The target is an excisionase family DNA-binding protein from Desulfurobacteriaceae, or possibly one domain of it. Its sequence is: MPKELFNVKVYSVKEIARLLGKSESTIRRYIYDGQLGAIQIGREYLIPESELFAFIKKNQTKPNIWR

The site spanned the target's helical residues Arg18, Leu19, Glu49, Phe53 and Lys57, along with Lys9 on a strand and Met1, Ile65 and Trp66 in loops.

The starting design was an 81-residue minibinder: SDAEIDERLSRAFAMEVTLIEMPLHDARVAGERVSERDLRRLKRRARRAARRVIRRAKSERLRREIRRLLRRLIREIDAAN

Backbone model:
């Protein structure tokens, strides 16, 4: 479940990885490469929901989520 | 295994929730209202997704979780006017 920070829903790397069916290292690579926007607080990344949505729209092939 | 099936169902539902929330978010940031027709469509989609998981779930724990998440999502959709 994503949390709210400053009234903005945010996701952890773990939550994004689970949602997209990828490893955490893959999500970190997306952040490093600039594909997925994130806020770094200490050693953690927080991904605002707007960045997740932008990522989904940019990489949109509707995944077959029911298979 | 049953646990793997339930995890796949849970993830599929989470993605469906995300896809439903996206147009609500887009309307909010644009300062636009979502039409009553579109709200009803999103609720039908949410309920259909929840029924699909509940029917296929291997544990009652997952069924209870999906019902709880659906109620929250419906409230979110209703609040988007």
């Amino acid at each position: 479940m994503p949390k709210e920070l400053f009234n903005v829903k945010v996701y952890s790397v773990k939550e994004i990885a689970r949602l997209l069916g990828k490893s955490e290292s893959t999500i970190r690579r997306y952040i490093y490469d600039g594909q997925l926007g994130a806020i770094q607080i200490g050693r953690e990344y927080l991904i605002p929901e707007s960045e997740l949505f932008a990522f989904i729209k940019k990489n949109q092939t509707k995944p077959n989520i029911w298979r | 295994s049953d646990a793997e099936i339930d995890e796949r169902l849970s993830r599929a539902f989470a993605m469906e929730v995300t896809l439903i929330e996206m147009p609500l978010h887009d309307a909010r940031v644009a300062g636009e209202r979502v039409s009553e027709r579109d709200l009803r469509r999103l609720k039908r989609r949410a309920r259909r997704a929840a029924r699909r998981v509940i029917r296929r779930a291997k544990s009652e724990r997952l069924r209870r979780e999906i019902r709880r998440l659906l109620r929250r999502l419906i409230r979110e959709i209703d609040a988007a006017n």

Its first helix made most of the contacts, while the second lay against target Trp66 and the third reached target Met1. Each variant was made from the parent, meaning the best design up to that point, and compared with it. All structures and effects on binding described here were computed from models of the complex, not measured.

The first variant carried Arg11→Ala in the binder's first helix, and predicted binding was essentially unchanged. Arginine had rested against target Arg18, and alanine still did. Elsewhere, binder Met15 picked up target Ile56 and Pro63, while binder Ala49 lost target Trp66. The long, charged side chain seemed dispensable here, but removing it brought no advantage, and the parent stayed.

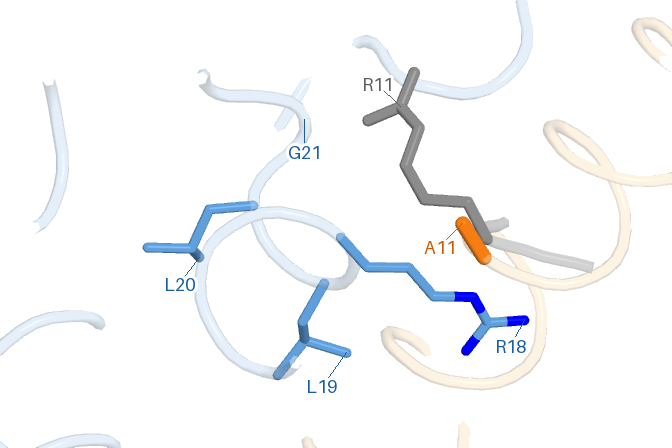
Binder Arg11→Ala, with the old side chain in gray, the new one in orange, and target Arg18, Leu19, Leu20 and Gly21 in blue. In every panel, a dashed line is a polar contact in that particular model; the discussion ignores those that don't recur across predictions.

Met22→Val, further along the same helix, produced a large predicted loss. Methionine had lain against target Phe53 and Lys57, whereas the valine variant could not be placed reliably on the target. A short, branched side chain probably lacked the reach and flexibility to fit that surface.

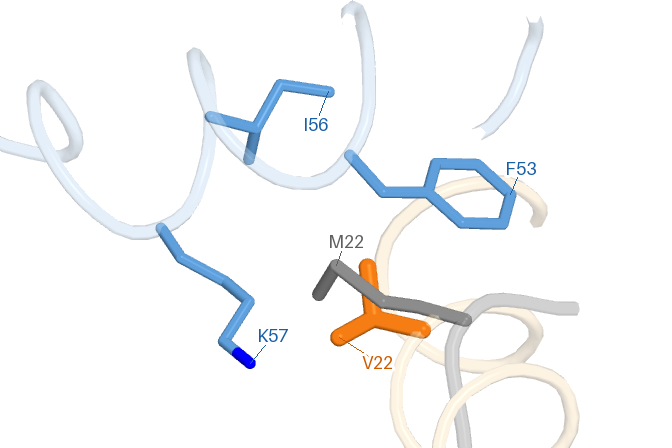
Binder Met22→Val beside target Phe53, Ile56 and Lys57.

Arg11→Glu in the first helix was paired with Arg72→Tyr in the third, and the result was a large predicted loss. In the parent, binder Arg11 met target Arg18 and binder Arg72 only grazed target Met1. The variant had no dependable bound arrangement to inspect. Since alanine had been tolerated at position 11, losing that arginine was an unlikely explanation by itself, but the effects of the new glutamate and tyrosine could not be separated.

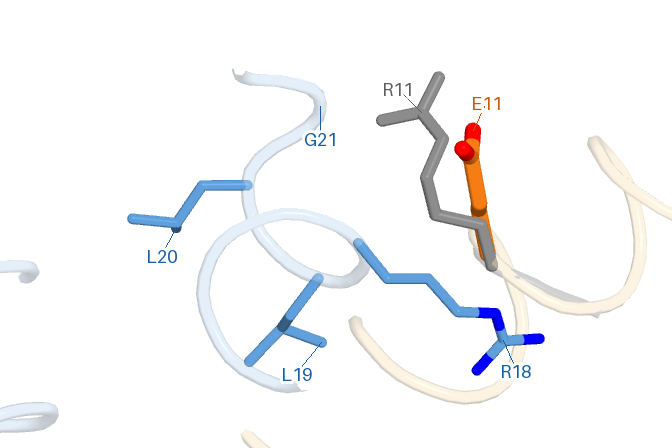
Binder Arg11→Glu, laid onto the parent's pose, with target Arg18, Leu19, Leu20 and Gly21.

Thr18→Val and His25→Tyr, made together in the first helix, gave a predicted gain. Both old side chains had touched target Phe53. Valine kept that contact and added target Leu19 and Leu52, while tyrosine kept it and added target Glu49 and Ser50. Valine has threonine's shape with a methyl in place of the hydroxyl, which plausibly suited the nonpolar patch, and tyrosine offered a broader ring. Neither change could be credited alone, and both passed into the new parent.

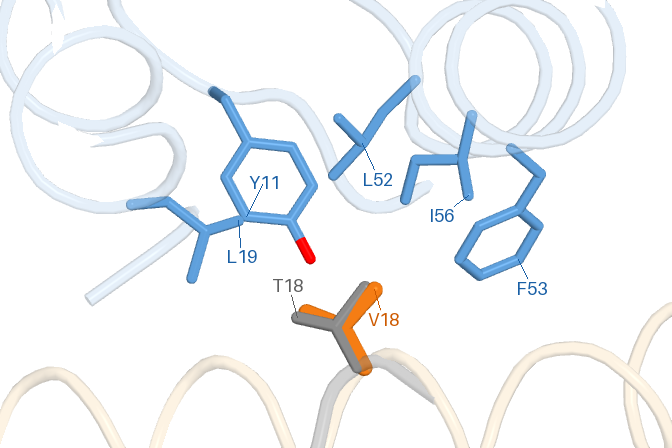
Binder Thr18→Val among target Tyr11, Leu19, Leu52, Phe53 and Ile56.

In the binder's second helix, Arg52→Lys made no appreciable difference to predicted binding. Lysine lay against target Trp66 just as arginine had. Both carry a positive charge at the end of a hydrocarbon stretch, and either apparently served beside the indole ring. The parent kept its arginine.

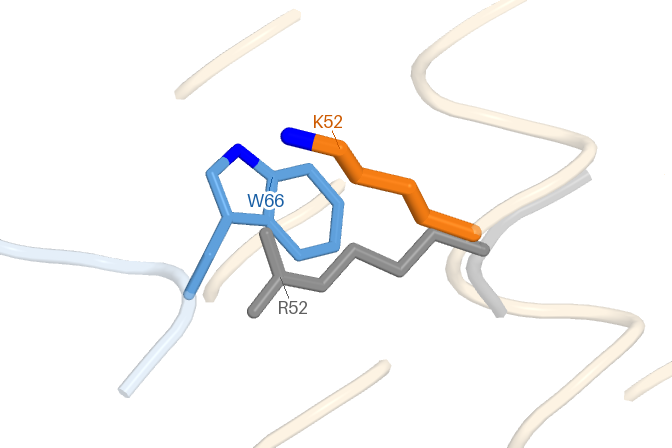
Binder Arg52→Lys next to target Trp66.

With Tyr25→Lys came a large predicted loss. The tyrosine had covered target Glu49, Ser50 and Phe53, and with lysine the model found no convincing complex. A positive charge near Glu49 might look attractive, but a thin, flexible chain was probably a poor replacement for a flat ring against Phe53.

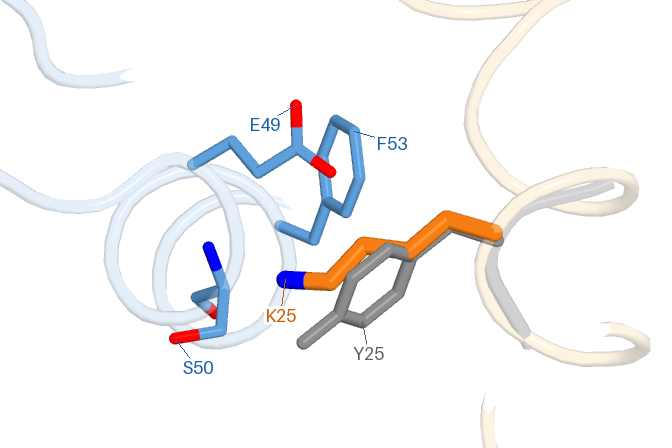
Binder Tyr25→Lys, laid onto the parent's pose, with target Glu49, Ser50 and Phe53.

Tyr25→Asn, at the same position, also led to a large predicted loss. The binder's placement became uncertain, so no new contacts could be compared with those of tyrosine. Asparagine is short and polar, and presumably supplied too little nonpolar surface for target Phe53.

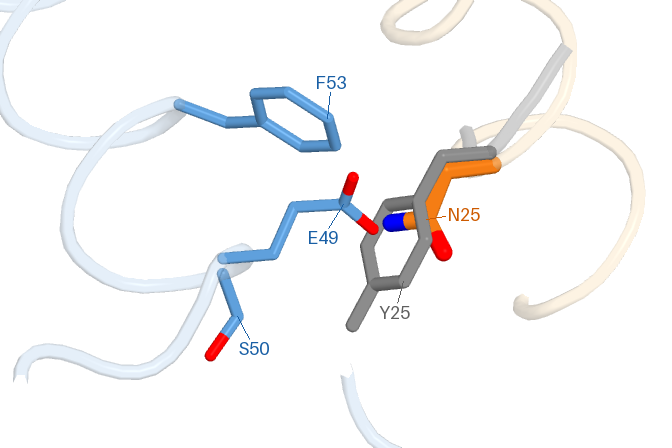
Binder Tyr25→Asn near target Glu49, Ser50 and Phe53.

The next change was Met22→Tyr, for which the predicted loss was large. Methionine's contacts with target Phe53 and Lys57 gave way to a complex too uncertain to interpret. Taken with the valine result, this suggested that position 22 depended on a slender, adaptable side chain, which neither a short branch nor a rigid ring could imitate.

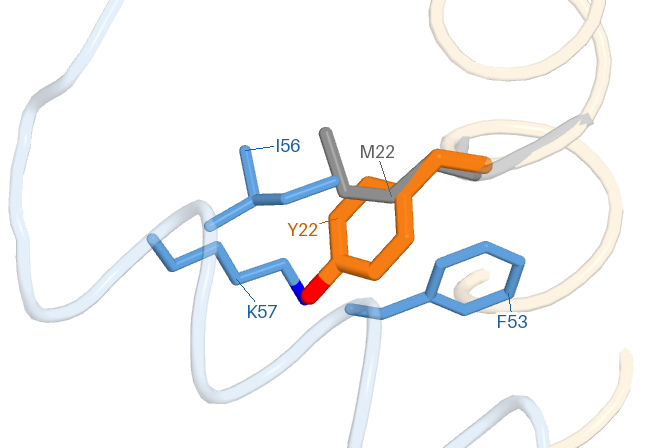
Binder Met22→Tyr, laid onto the parent's pose, with target Phe53, Ile56 and Lys57.

Glu21→Arg reversed a charge in the first helix and brought a predicted gain. Glutamate had formed a salt bridge with target Lys9, though in the starting design it also sat near the negative charge of target Glu49. Arginine inverted this arrangement, pairing with Glu49 while lying close to the positive Lys9. Binder Leu19 also came into contact with target Ile56. Charge alone did not explain the preference, since each residue faced both attraction and repulsion, but arginine's longer reach may have allowed a better geometry. This variant became the parent.

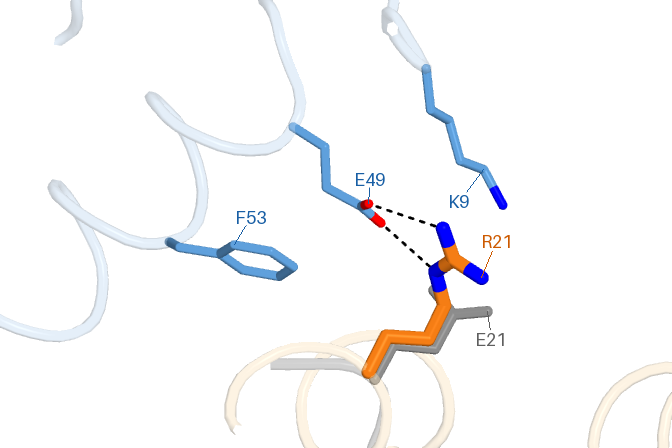
Binder Glu21→Arg with target Lys9, Glu49 and Phe53.

Val18→Ile added a single carbon and resulted in a predicted loss. In this parent, valine touched target Leu52 and Phe53. Isoleucine kept those and also reached target Leu19, but binder Met15 and Leu19 both lost contact with target Ile56. The extra bulk may have held the helix slightly off the surface, so that a contact gained locally came at the expense of its neighbors.

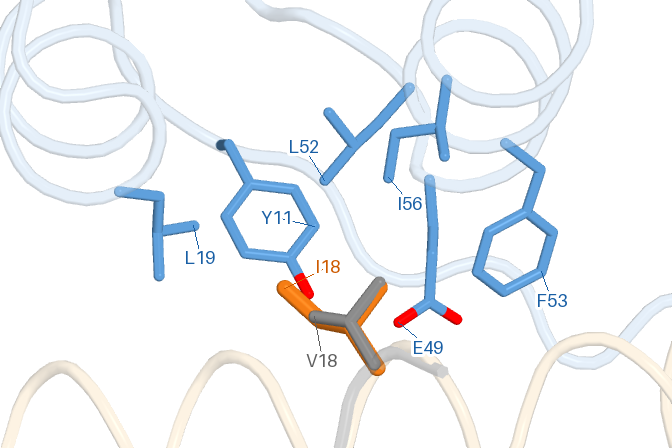
Binder Val18→Ile among target Tyr11, Leu19, Glu49, Leu52, Phe53 and Ile56.

For Val18→Lys, the outcome was a large predicted loss. Where valine had nestled against target Leu52 and Phe53, lysine left the binder without a credible position on the target. The likely reasons were its length and the cost of taking a charged group out of water into a tight, nonpolar space.

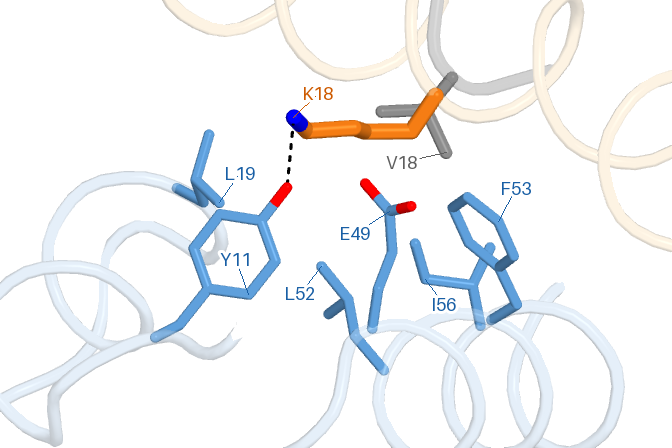
Binder Val18→Lys with target Tyr11, Leu19, Glu49, Leu52, Phe53 and Ile56.

One residue along the binder, Leu19→Asp caused a large predicted loss. Leucine had lain against target Ile56 and Ile65, whereas aspartate met target Lys62 and formed a salt bridge with it. Binder Met15 likewise traded Ile56 and Ile65 for Lys62, and binder Glu16 lost a hydrogen bond to target Trp66. The new ion pair apparently could not repay the hydrophobic packing that was given up.

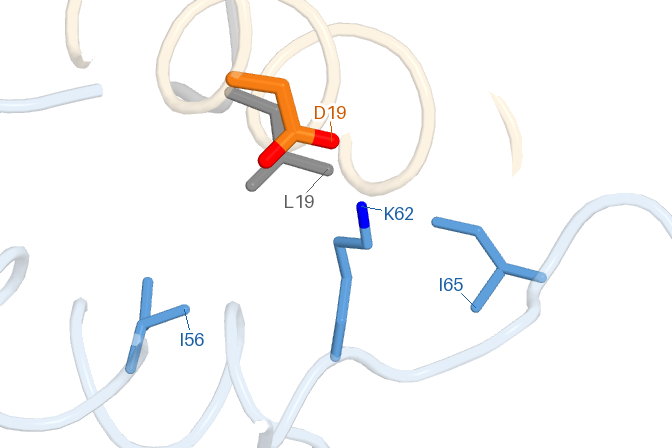
Binder Leu19→Asp beside target Ile56, Lys62 and Ile65.

Val34→Ile, in a binder loop, was predicted to be neutral. Neither side chain made lasting contact with the target, although binder Arg21 gained some packing against target Glu49. A conservative change away from the interface probably had little to act on, and it was not kept.

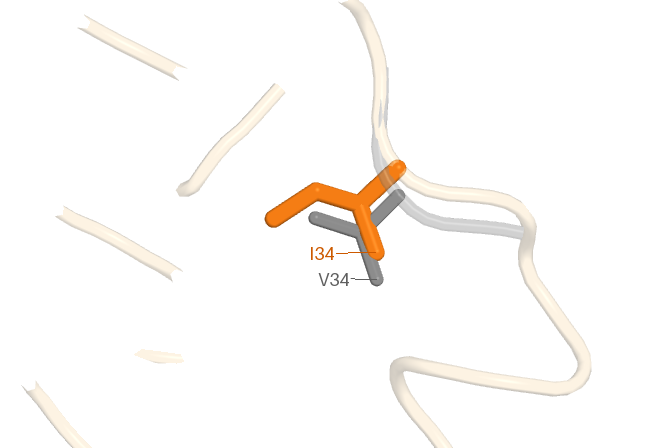
Binder Val34→Ile, with no target residue near enough to be drawn.

Near the start of the first helix, Ser10→Trp yielded a predicted gain. Serine had hydrogen-bonded to target Arg18, and tryptophan instead lay against that residue. Binder Glu7 gained packing on Arg18 too, while binder Arg11 shifted its packing from Arg18 to target Gly21. Binder Met15 lost target Ile56, and binder Glu16 lost its hydrogen bond to target Trp66. An indole can offer arginine both a broad surface and a cation–π interaction, which may have outweighed those losses. Trp10 was carried forward in the new parent.

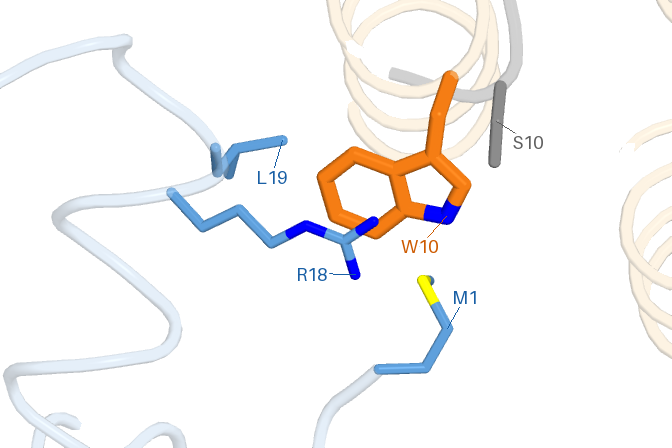
Binder Ser10→Trp with target Met1, Arg18 and Leu19.

When Tyr25→Leu was tried, a large predicted loss followed. Leucine touched target Ser50 and Phe53, just as tyrosine did in this parent, although binder Met22 lost contact with target Ile56. That modest difference did not fully explain the size of the effect. Together with the lysine and asparagine variants, it suggested that position 25 benefited from tyrosine's broad ring, and that being hydrophobic was not enough.

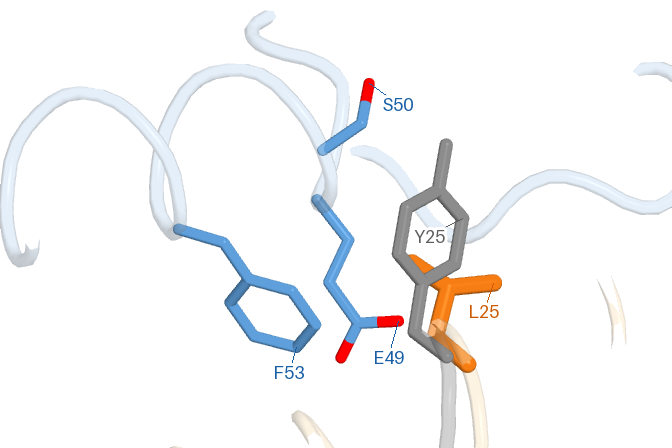
Binder Tyr25→Leu beside target Glu49, Ser50 and Phe53.

Arg56→Lys, in the binder's second helix, left predicted binding about where it was. Arginine had only brushed target Trp66, and lysine made no consistent contact. So marginal an interaction seemed to contribute little, and the parent was retained.

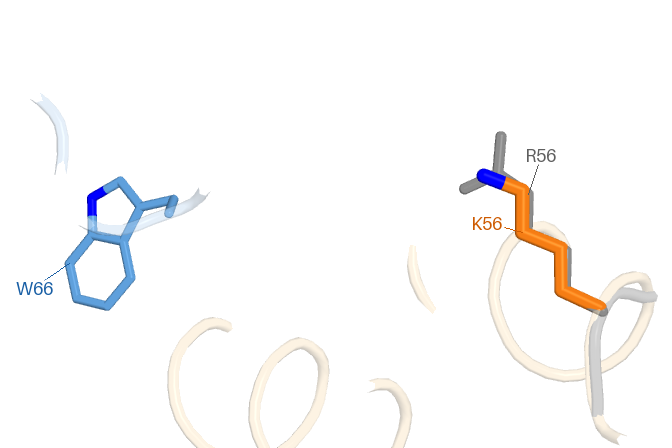
Binder Arg56→Lys near target Trp66.

Arg56→Gln removed the charge at that position, with neither a gain nor a loss predicted. Glutamine also gave up the glancing contact with target Trp66 and found no steady partner. The positive charge therefore appeared unimportant to the interface, and the change was not adopted.

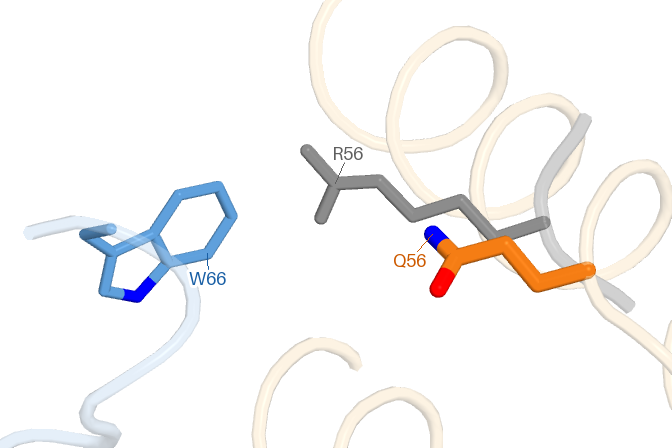
Binder Arg56→Gln near target Trp66.

Back in the first helix, Arg21→Ala gave a large predicted loss. Arginine had formed a salt bridge with target Glu49 and rested against target Lys9 despite their like charges. Alanine reached neither and only skimmed target Phe53, while binder Val18 lost target Leu52. Any relief from repulsion with Lys9 was apparently worth less than the ion pair and packing of the long side chain. Arg21 stayed.

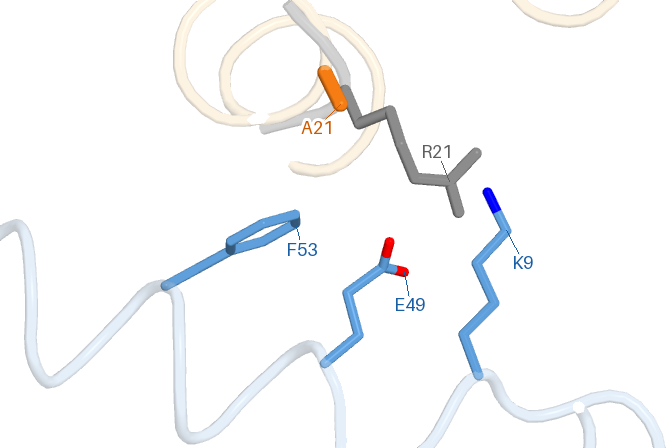
Binder Arg21→Ala with target Lys9, Glu49 and Phe53.

The best design overall combined Ser10→Trp, Thr18→Val, Glu21→Arg and His25→Tyr, for a large predicted gain over the start and a confidently modelled interface. Its sequence was: SDAEIDERLWRAFAMEVVLIRMPLYDARVAGERVSERDLRRLKRRARRAARRVIRRAKSERLRREIRRLLRRLIREIDAAN

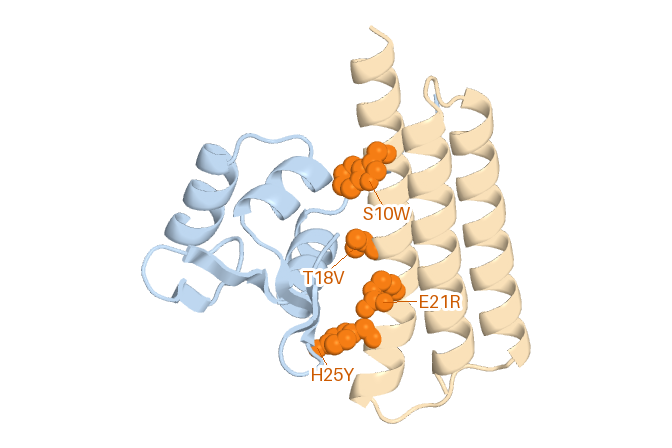
The whole final complex, with the target in pale blue, the binder in pale orange, and side chains that differ from the start as orange spheres.

Against this target, the predictions favored a helix that laid closely fitting nonpolar side chains over target Leu19, Leu52, Phe53, Ile56 and Ile65. Binder position 18 did best with a compact valine, position 19 with leucine rather than an acid, position 22 with a flexible methionine, and position 25 with an aromatic tyrosine. Around that core, they favored tryptophan at position 10 against target Arg18 and arginine at position 21 paired with target Glu49. The final model also held salt bridges from binder Glu7, Asp26 and Glu76 to target Arg18, Lys57 and Lys9, respectively, though none of these was tested by a change. Binder Ala49, Arg52 and Val53 covered target Trp66, and there was some latitude at binder positions 11, 34, 52 and 56.

The predictions argued against extra bulk or a lysine at binder position 18, a short branch or a rigid ring at 22, losing the ring at 25, and trimming 21 to alanine. They also disfavored giving up the hydrophobic packing at binder position 19, even in exchange for a new salt bridge.